The target is the ferredoxin subunit of 3-phenylpropionate/cinnamic acid dioxygenase from Shigella flexneri.

Target sequence: MNRIYACPVADVPEGEALRIDTSPVIALFNVGGEFYAINDRCSHGNASMSEGYLEDDATVECPLHAASFCLKTGKALCLPATDPLTTYPVHVEGGDIFIDLPEAQP

Starting antibody Fv: VH: EVQLVQSGAEVKKPGESLKISCKGSGYTKTSDYIGWVRQMPGKGLEWMGMISLSSGTTRYSPSFQGQVTISADKSITTAYLQWSSLKASDTAMYYCARQSKRRSEAAYPPWGQGTLVTVSS VL: DIVMTQTPLSSPVTLGQPASISCRSSQSLVNYRGNRYLSWLQQRPGQPPRLLIYKGSNRASGVPDRFSGSGAGTDFTLKISRVEAEDVGVYYCMQTFGYPHTFGGGTKVEIK

All structures and binding effects described here come from computation rather than measurement.

## Variant 1

When introduced into the starting binder, H:Q99M/H:K101I/L:F97Y is predicted to impair binding. (H: and L: mark the heavy and light chains, target residues have no prefix, and each chain is numbered sequentially.) The substitutions make CDR-H3 more hydrophobic and add a hydroxyl to CDR-L3. Neither design can be placed reliably on the target, so contacts cannot explain the loss. The starting design remains the baseline.

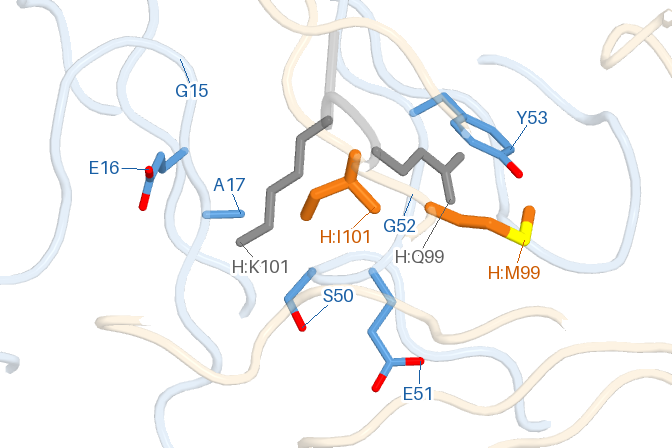
H:K101I and H:Q99M near G15–A17 and S50–Y53, with old side chains in gray, new ones in orange and target residues in blue. Only one of the repeated predictions is pictured each time, with dashes for its possible hydrogen bonds; the text goes by what most predictions agree on, which may be fewer bonds.

## Variant 2

Set against the baseline, H:R59L/L:G98V is superior in predicted binding. A credible pose emerges, with L:V98 in CDR-L3 resting against L64 and A66, a nonpolar patch suited to valine. H:L59 in CDR-H2 makes no persistent contact. The new packing may contribute, but neither substitution is tested alone. Both carry forward.

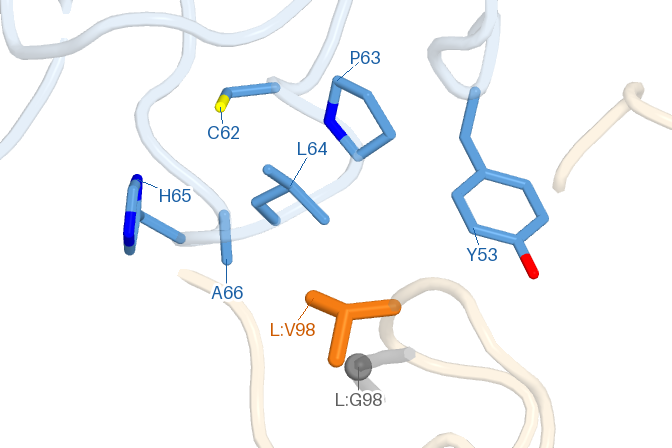
L:G98V beside Y53 and C62–A66.

## Variant 3

In modelled binding, H:K101I/L:N31K underperforms the baseline by a wide margin. H:K101 in CDR-H3 normally hydrogen-bonds to the S50 backbone, lies against E51 and pairs backbones with L54. L:N31 in CDR-L1 hydrogen-bonds to E55 and E61. Isoleucine has no side-chain donor, and lysine may be too long for the asparagine's site despite the acidic surroundings. The variant has no dependable pose and is dropped.

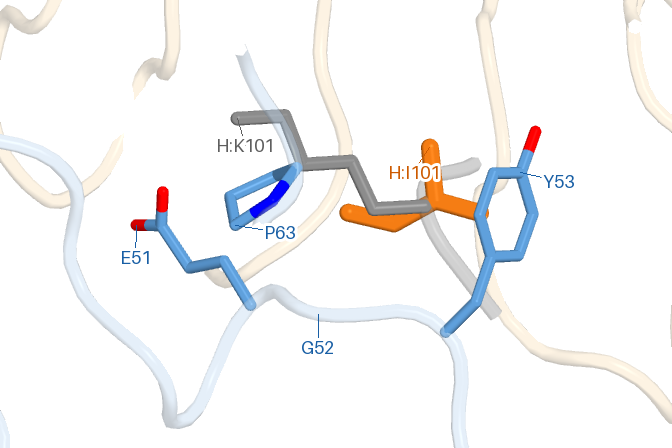
H:K101I near E51, G52, Y53 and P63, with the old binder overlaid on the new pose.

## Variant 4

As a result of H:S52N/H:K101Y, predicted affinity decreases. H:S52 in CDR-H2 has no stable contact to lose, whereas H:K101 engages S50, E51 and L54. The pose again becomes uncertain. Every variant replacing this lysine fares worse, suggesting that a flexible cation suits the site, although other substitutions always accompany the change. The baseline stands.

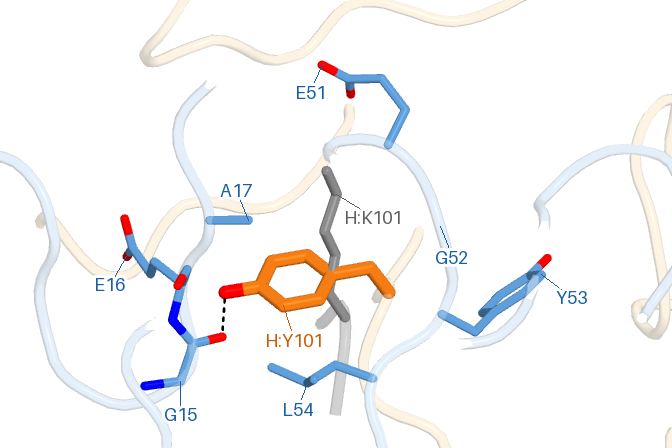
H:K101Y near G15–A17 and E51–L54.

## Variant 5

After H:R102N/H:R103V/H:S104N, the binder is expected to show a large loss in affinity relative to the baseline. In the baseline's CDR-H3, H:R102 touches G15 and H:S104 grazes D56. H:R103 lies along Y53 and E55, pairs backbones with L54 and forms a salt bridge with E61. The variant has no well-defined pose, plausibly because it removes positive charge facing an acidic surface. It is discarded.

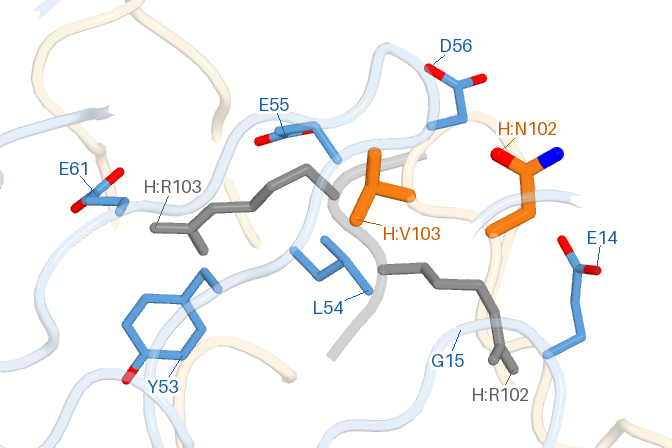
H:R103V and H:R102N near E14, G15, Y53–D56 and E61.

## Variant 6

If H:T30K/H:S31H/L:Y32L is applied, binding is predicted to stay roughly flat. In CDR-H1, H:K30 newly brushes E16, while H:H31 replaces serine's faint contact with hydrogen bonds to E16 and the A17 backbone. In CDR-L1, the smaller L:L32 keeps L77 and C78 but loses tyrosine's reach to T59 and S68. Gains and losses may cancel, and the baseline is unchanged.

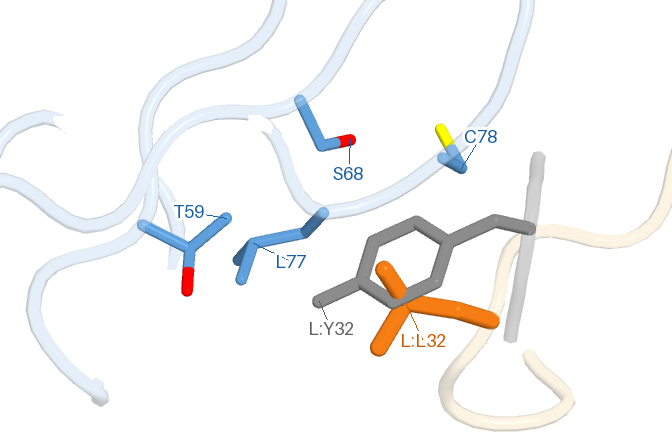
L:Y32L with T59, S68, L77 and C78.

## Variant 7

Introducing H:S55Y/H:S104N has little effect on computed binding. Unlike the serine, H:Y55 reaches from CDR-H2 to L18 and hydrogen-bonds to the A17 backbone. H:N104 turns a marginal D56 contact into a hydrogen bond. Elsewhere, the bonds from H:K101 to S50 and L:N31 to E61 disappear, perhaps offsetting these additions. Neither substitution is kept.

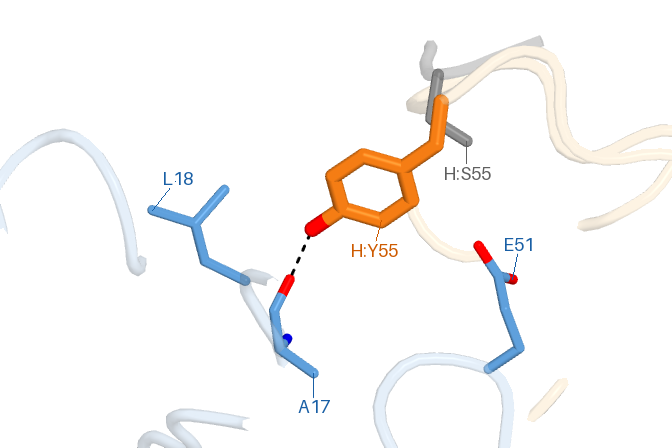
H:S55Y near A17, L18 and E51, with the old binder superimposed on the new pose.

## Variant 8

Compared with the baseline, H:S31N/L:V98G is practically indistinguishable in predicted binding. The longer H:N31 gains a hydrogen bond and packing with E16, while glycine gives up L64 and A66. Other contacts shift in both directions. The pose survives without the valine, so the CDR-H1 gain may compensate for its loss. The baseline stays.

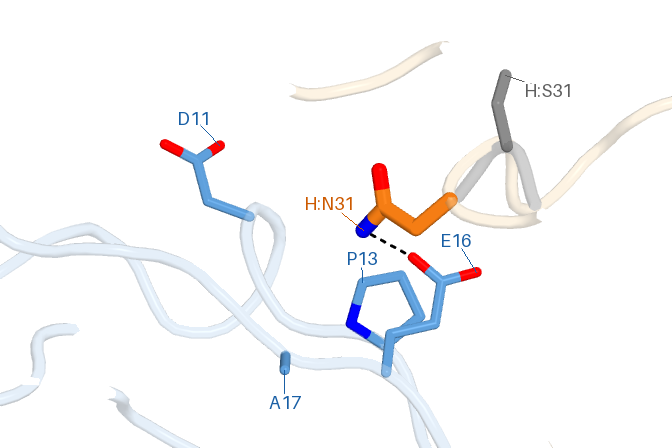
H:S31N near D11, P13, E16 and A17, with the old binder overlaid on the new pose.

## Variant 9

The H:S31N/L:V98I/L:Y99E variant outperforms the baseline in modelled binding. H:N31 settles against E16, bonds to it through its own backbone and also hydrogen-bonds to the G15 backbone. The larger L:I98 extends the L64 and A66 packing to H65. Next door, L:E99 preserves tyrosine's contacts with Y53 and P63, including backbone pairing with P63, and adds a hydrogen bond to Y53. H:K101 shifts its bond from the S50 backbone to that of E51.

Unlike in variant 8, the asparagine arrives with fuller CDR-L3 packing, which may explain the difference. All three substitutions enter the baseline.

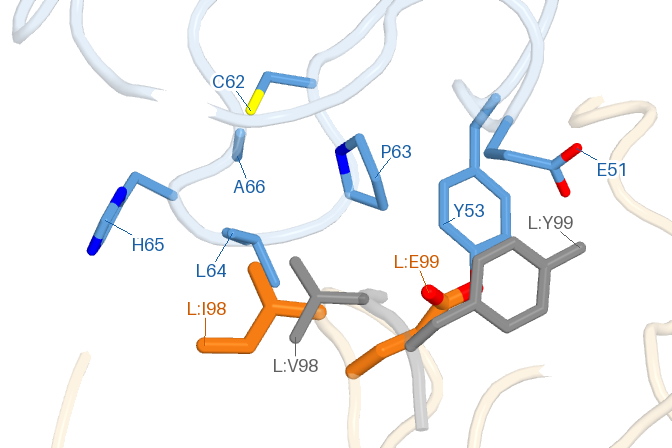
L:V98I and L:Y99E with E51, Y53 and C62–A66.

## Variant 10

With H:Y33K/H:R102N/L:E99N, predicted affinity decreases sharply. H:R102 has a salt bridge and a hydrogen bond with E14 in this baseline, but the short, neutral asparagine only skims G15 and L54. In CDR-H1, H:K33 bonds to the E51 backbone instead of its side chain. L:N99 retains its hydrogen bonds but loses packing with Y53 and P63. Any of these changes could contribute, and none is kept.

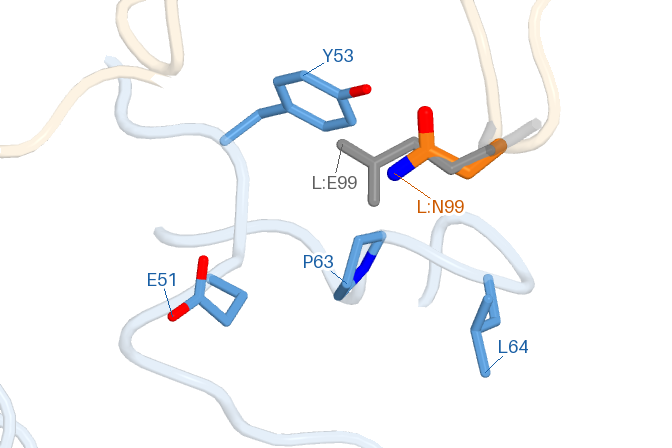
L:E99N with E51, Y53, P63 and L64.

## Variant 11

After H:K29F/H:T57V/L:I98V, the binder shows a computed loss in affinity relative to the baseline. H:F29 in CDR-H1 loses lysine's slight contact with E16, and H:V57 in CDR-H2 meets E51 less closely than threonine does. L:V98 touches the same residues as isoleucine, while the H:R102 salt bridge to E14 disappears. Nonpolar replacements beside glutamates are a plausible cause. The baseline is retained.

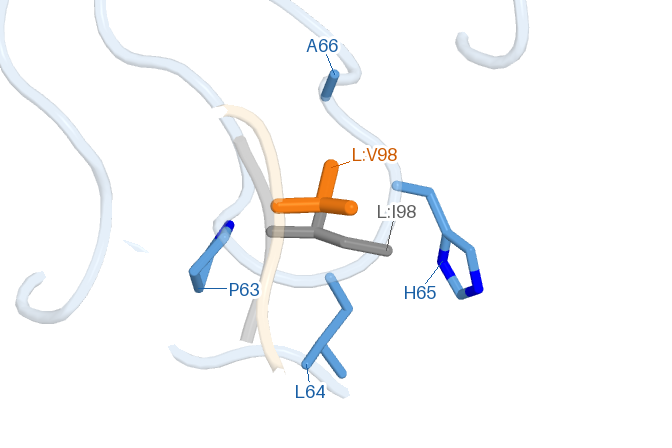
L:I98V beside P63–A66.

## Variant 12

If H:S52N/H:L59R/L:R33K is applied, binding is expected to stay about level. Previously unengaged CDR-H2 positions now hydrogen-bond to E51, H:N52 to its side chain and H:R59 to its backbone. In CDR-L1, L:K33 keeps arginine's salt bridge with D57 and adds another with E55. However, H:N31, H:Y33 and H:K101 lose existing hydrogen bonds, so the network seems mainly to rearrange. Nothing carries forward.

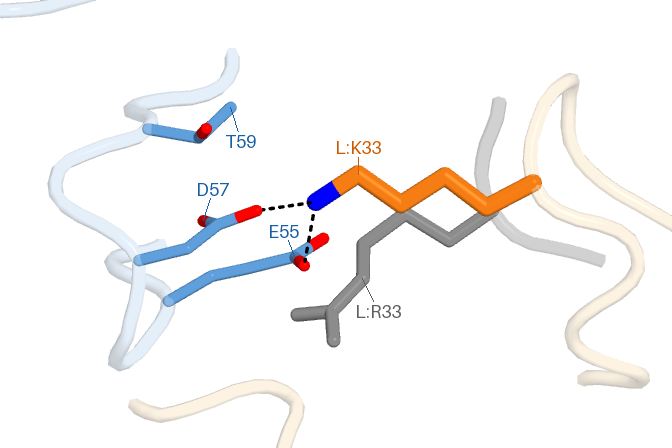
L:R33K with E55, D57 and T59.

## Variant 13

When introduced into the baseline, H:S52N/H:L59R/L:F97L has no appreciable effect on predicted binding. H:N52 and H:R59 again bond to E51, and H:K101 again loses its bond there, hinting at competition around that residue. In CDR-L3, leucine meets A66 as phenylalanine does, so this contact appears not to require a ring. The baseline holds.

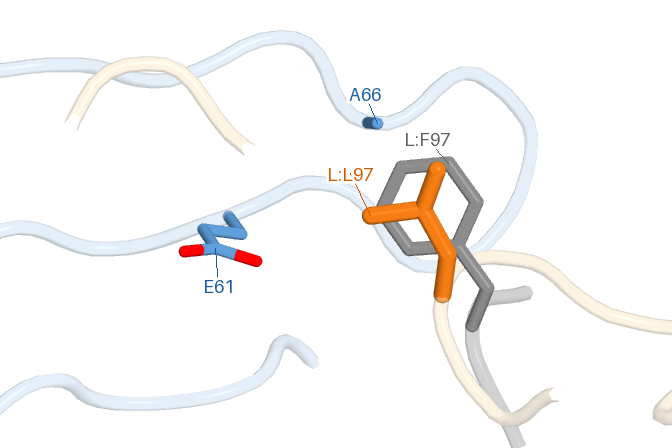
L:F97L with E61 and A66.

## Variant 14

Set against the baseline, H:S55Y/H:R102K/L:N35H is comparable in modelled binding. H:Y55 expands a faint E51 contact into packing and hydrogen bonds with R19 and E51. L:H35 in CDR-L1 bonds to E55, which asparagine only brushes. H:K102 loses the E14 salt bridge but keeps the bond to its backbone, suggesting that another long cation can partly stand in. H:N31 and H:Y33 lose some contacts, and the variant is not adopted.

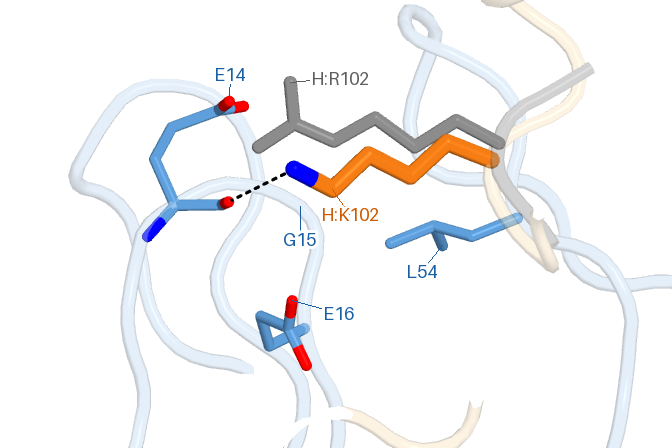
H:R102K with E14–E16 and L54.

## Variant 15

The predicted binding of H:R103K/L:H101L falls far below the baseline's. H:K103 still forms the E61 salt bridge, but its backbone now bonds to E55 instead of pairing with L54. In CDR-L3, leucine cannot reproduce the hydrogen bond from L:H101 to Y53. Preserving charge is not enough here; the shifted backbone, the missing Y53 bond or both may be responsible. Both substitutions are dropped.

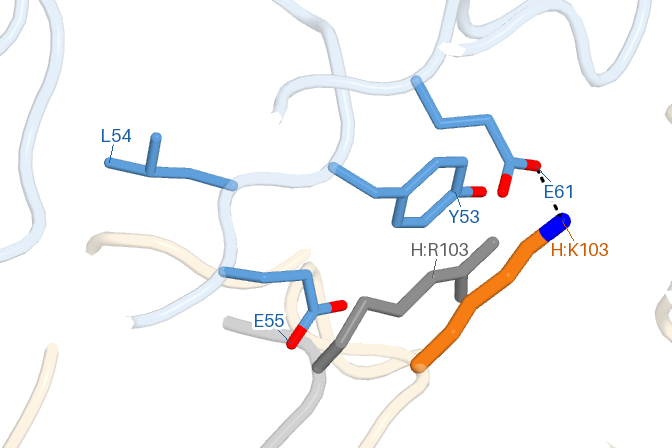
H:R103K with Y53–E55 and E61.

## Variant 16

As a result of H:S52N/H:S54N/L:R33K, computed affinity increases slightly. Where neither CDR-H2 serine holds a lasting contact, H:N52 hydrogen-bonds to E51 and H:N54 lightly touches L18. L:K33 bridges to E55 as well as D57. H:K101 loses its E51 packing, but the hydrogen bonds lost in variant 12 survive. That may account for the small gain, whether through keeping H:L59 or adding H:N54. This becomes the baseline.

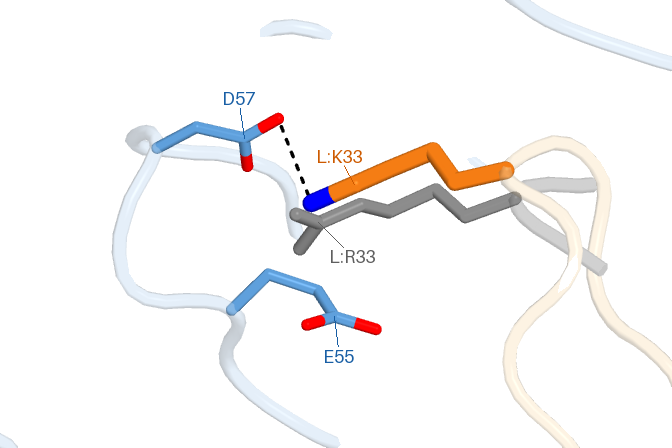
L:R33K with E55 and D57.

## Variant 17

After L:R36S/L:F97L, the binder is expected to show near parity in affinity with the baseline. Neither arginine nor serine at L:36 in CDR-L1 consistently reaches the target, and L:L97 preserves the A66 contact. As in variant 13, a smaller hydrophobic side chain appears adequate there. The baseline is kept.

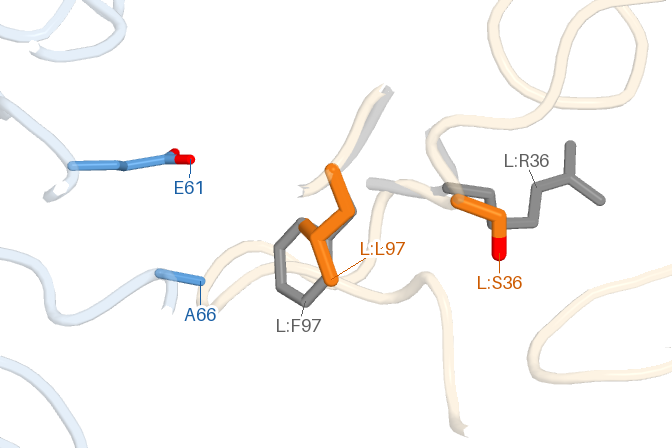
L:F97L and L:R36S with E61 and A66.

## Variant 18

If H:K29S/H:A107D/L:G56A is applied, predicted binding goes down steeply. H:S29 exchanges lysine's glancing contact for packing with P13 and E16 and a hydrogen bond to E16, but H:T30 and H:N31 lose their bonds to that glutamate. H:107 in CDR-H3 and L:56 in CDR-L2 have no sustained target contact before or after. The contacts do not explain so large a loss; added negative charge or altered loop shape might. The variant is discarded.

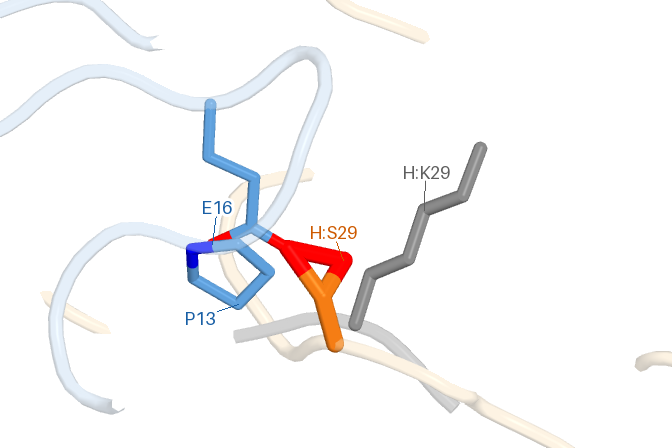
H:K29S with P13 and E16.

## The resulting design

Variant 16 is the best overall, carrying H:S31N/H:S52N/H:S54N/H:R59L/L:R33K/L:G98I/L:Y99E relative to the start. Its predicted binding is far better than the starting design's, and its interface is modelled with moderate confidence.

Final sequences: VH: EVQLVQSGAEVKKPGESLKISCKGSGYTKTNDYIGWVRQMPGKGLEWMGMINLNSGTTLYSPSFQGQVTISADKSITTAYLQWSSLKASDTAMYYCARQSKRRSEAAYPPWGQGTLVTVSS VL: DIVMTQTPLSSPVTLGQPASISCRSSQSLVNYKGNRYLSWLQQRPGQPPRLLIYKGSNRASGVPDRFSGSGAGTDFTLKISRVEAEDVGVYYCMQTFIEPHTFGGGTKVEIK

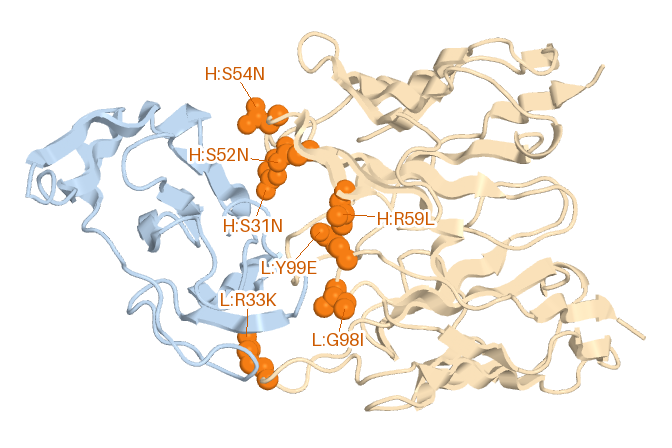
The whole final complex, with the target in pale blue, the binder in pale orange and side chains that differ from the start as orange spheres.

## What the predictions favor

The predictions favor cations and hydrogen-bond donors against this acidic surface, although individual preferences are inferred from grouped substitutions. CDR-H3 forms the core: H:K101 and H:R103 pair backbones with L54, and H:R103 reaches E61. H:102 appears to suit a long cation, either arginine or lysine.

Around this core, the favored polar residues are H:T30 and H:N31 at E16, H:Y33, H:N52 and H:T57 at E51, and L:N31, L:K33 and L:Y37 at the cluster of E55, D57 and E61. L:E99 and L:H101 supply hydrogen bonds to Y53. Hydrophobic side chains suit the L64–A66 patch, with isoleucine at L:98 and phenylalanine or leucine at L:97, while L:Y32 covers T59, S68, L77 and C78.

The predictions argue against neutralizing H:101 through H:103, and for caution with H:R103K/L:H101L, nonpolar replacements beside glutamates, and even changes at loop positions that do not touch the target. New peripheral hydrogen bonds often bring no predicted gain when established contacts are lost alongside them.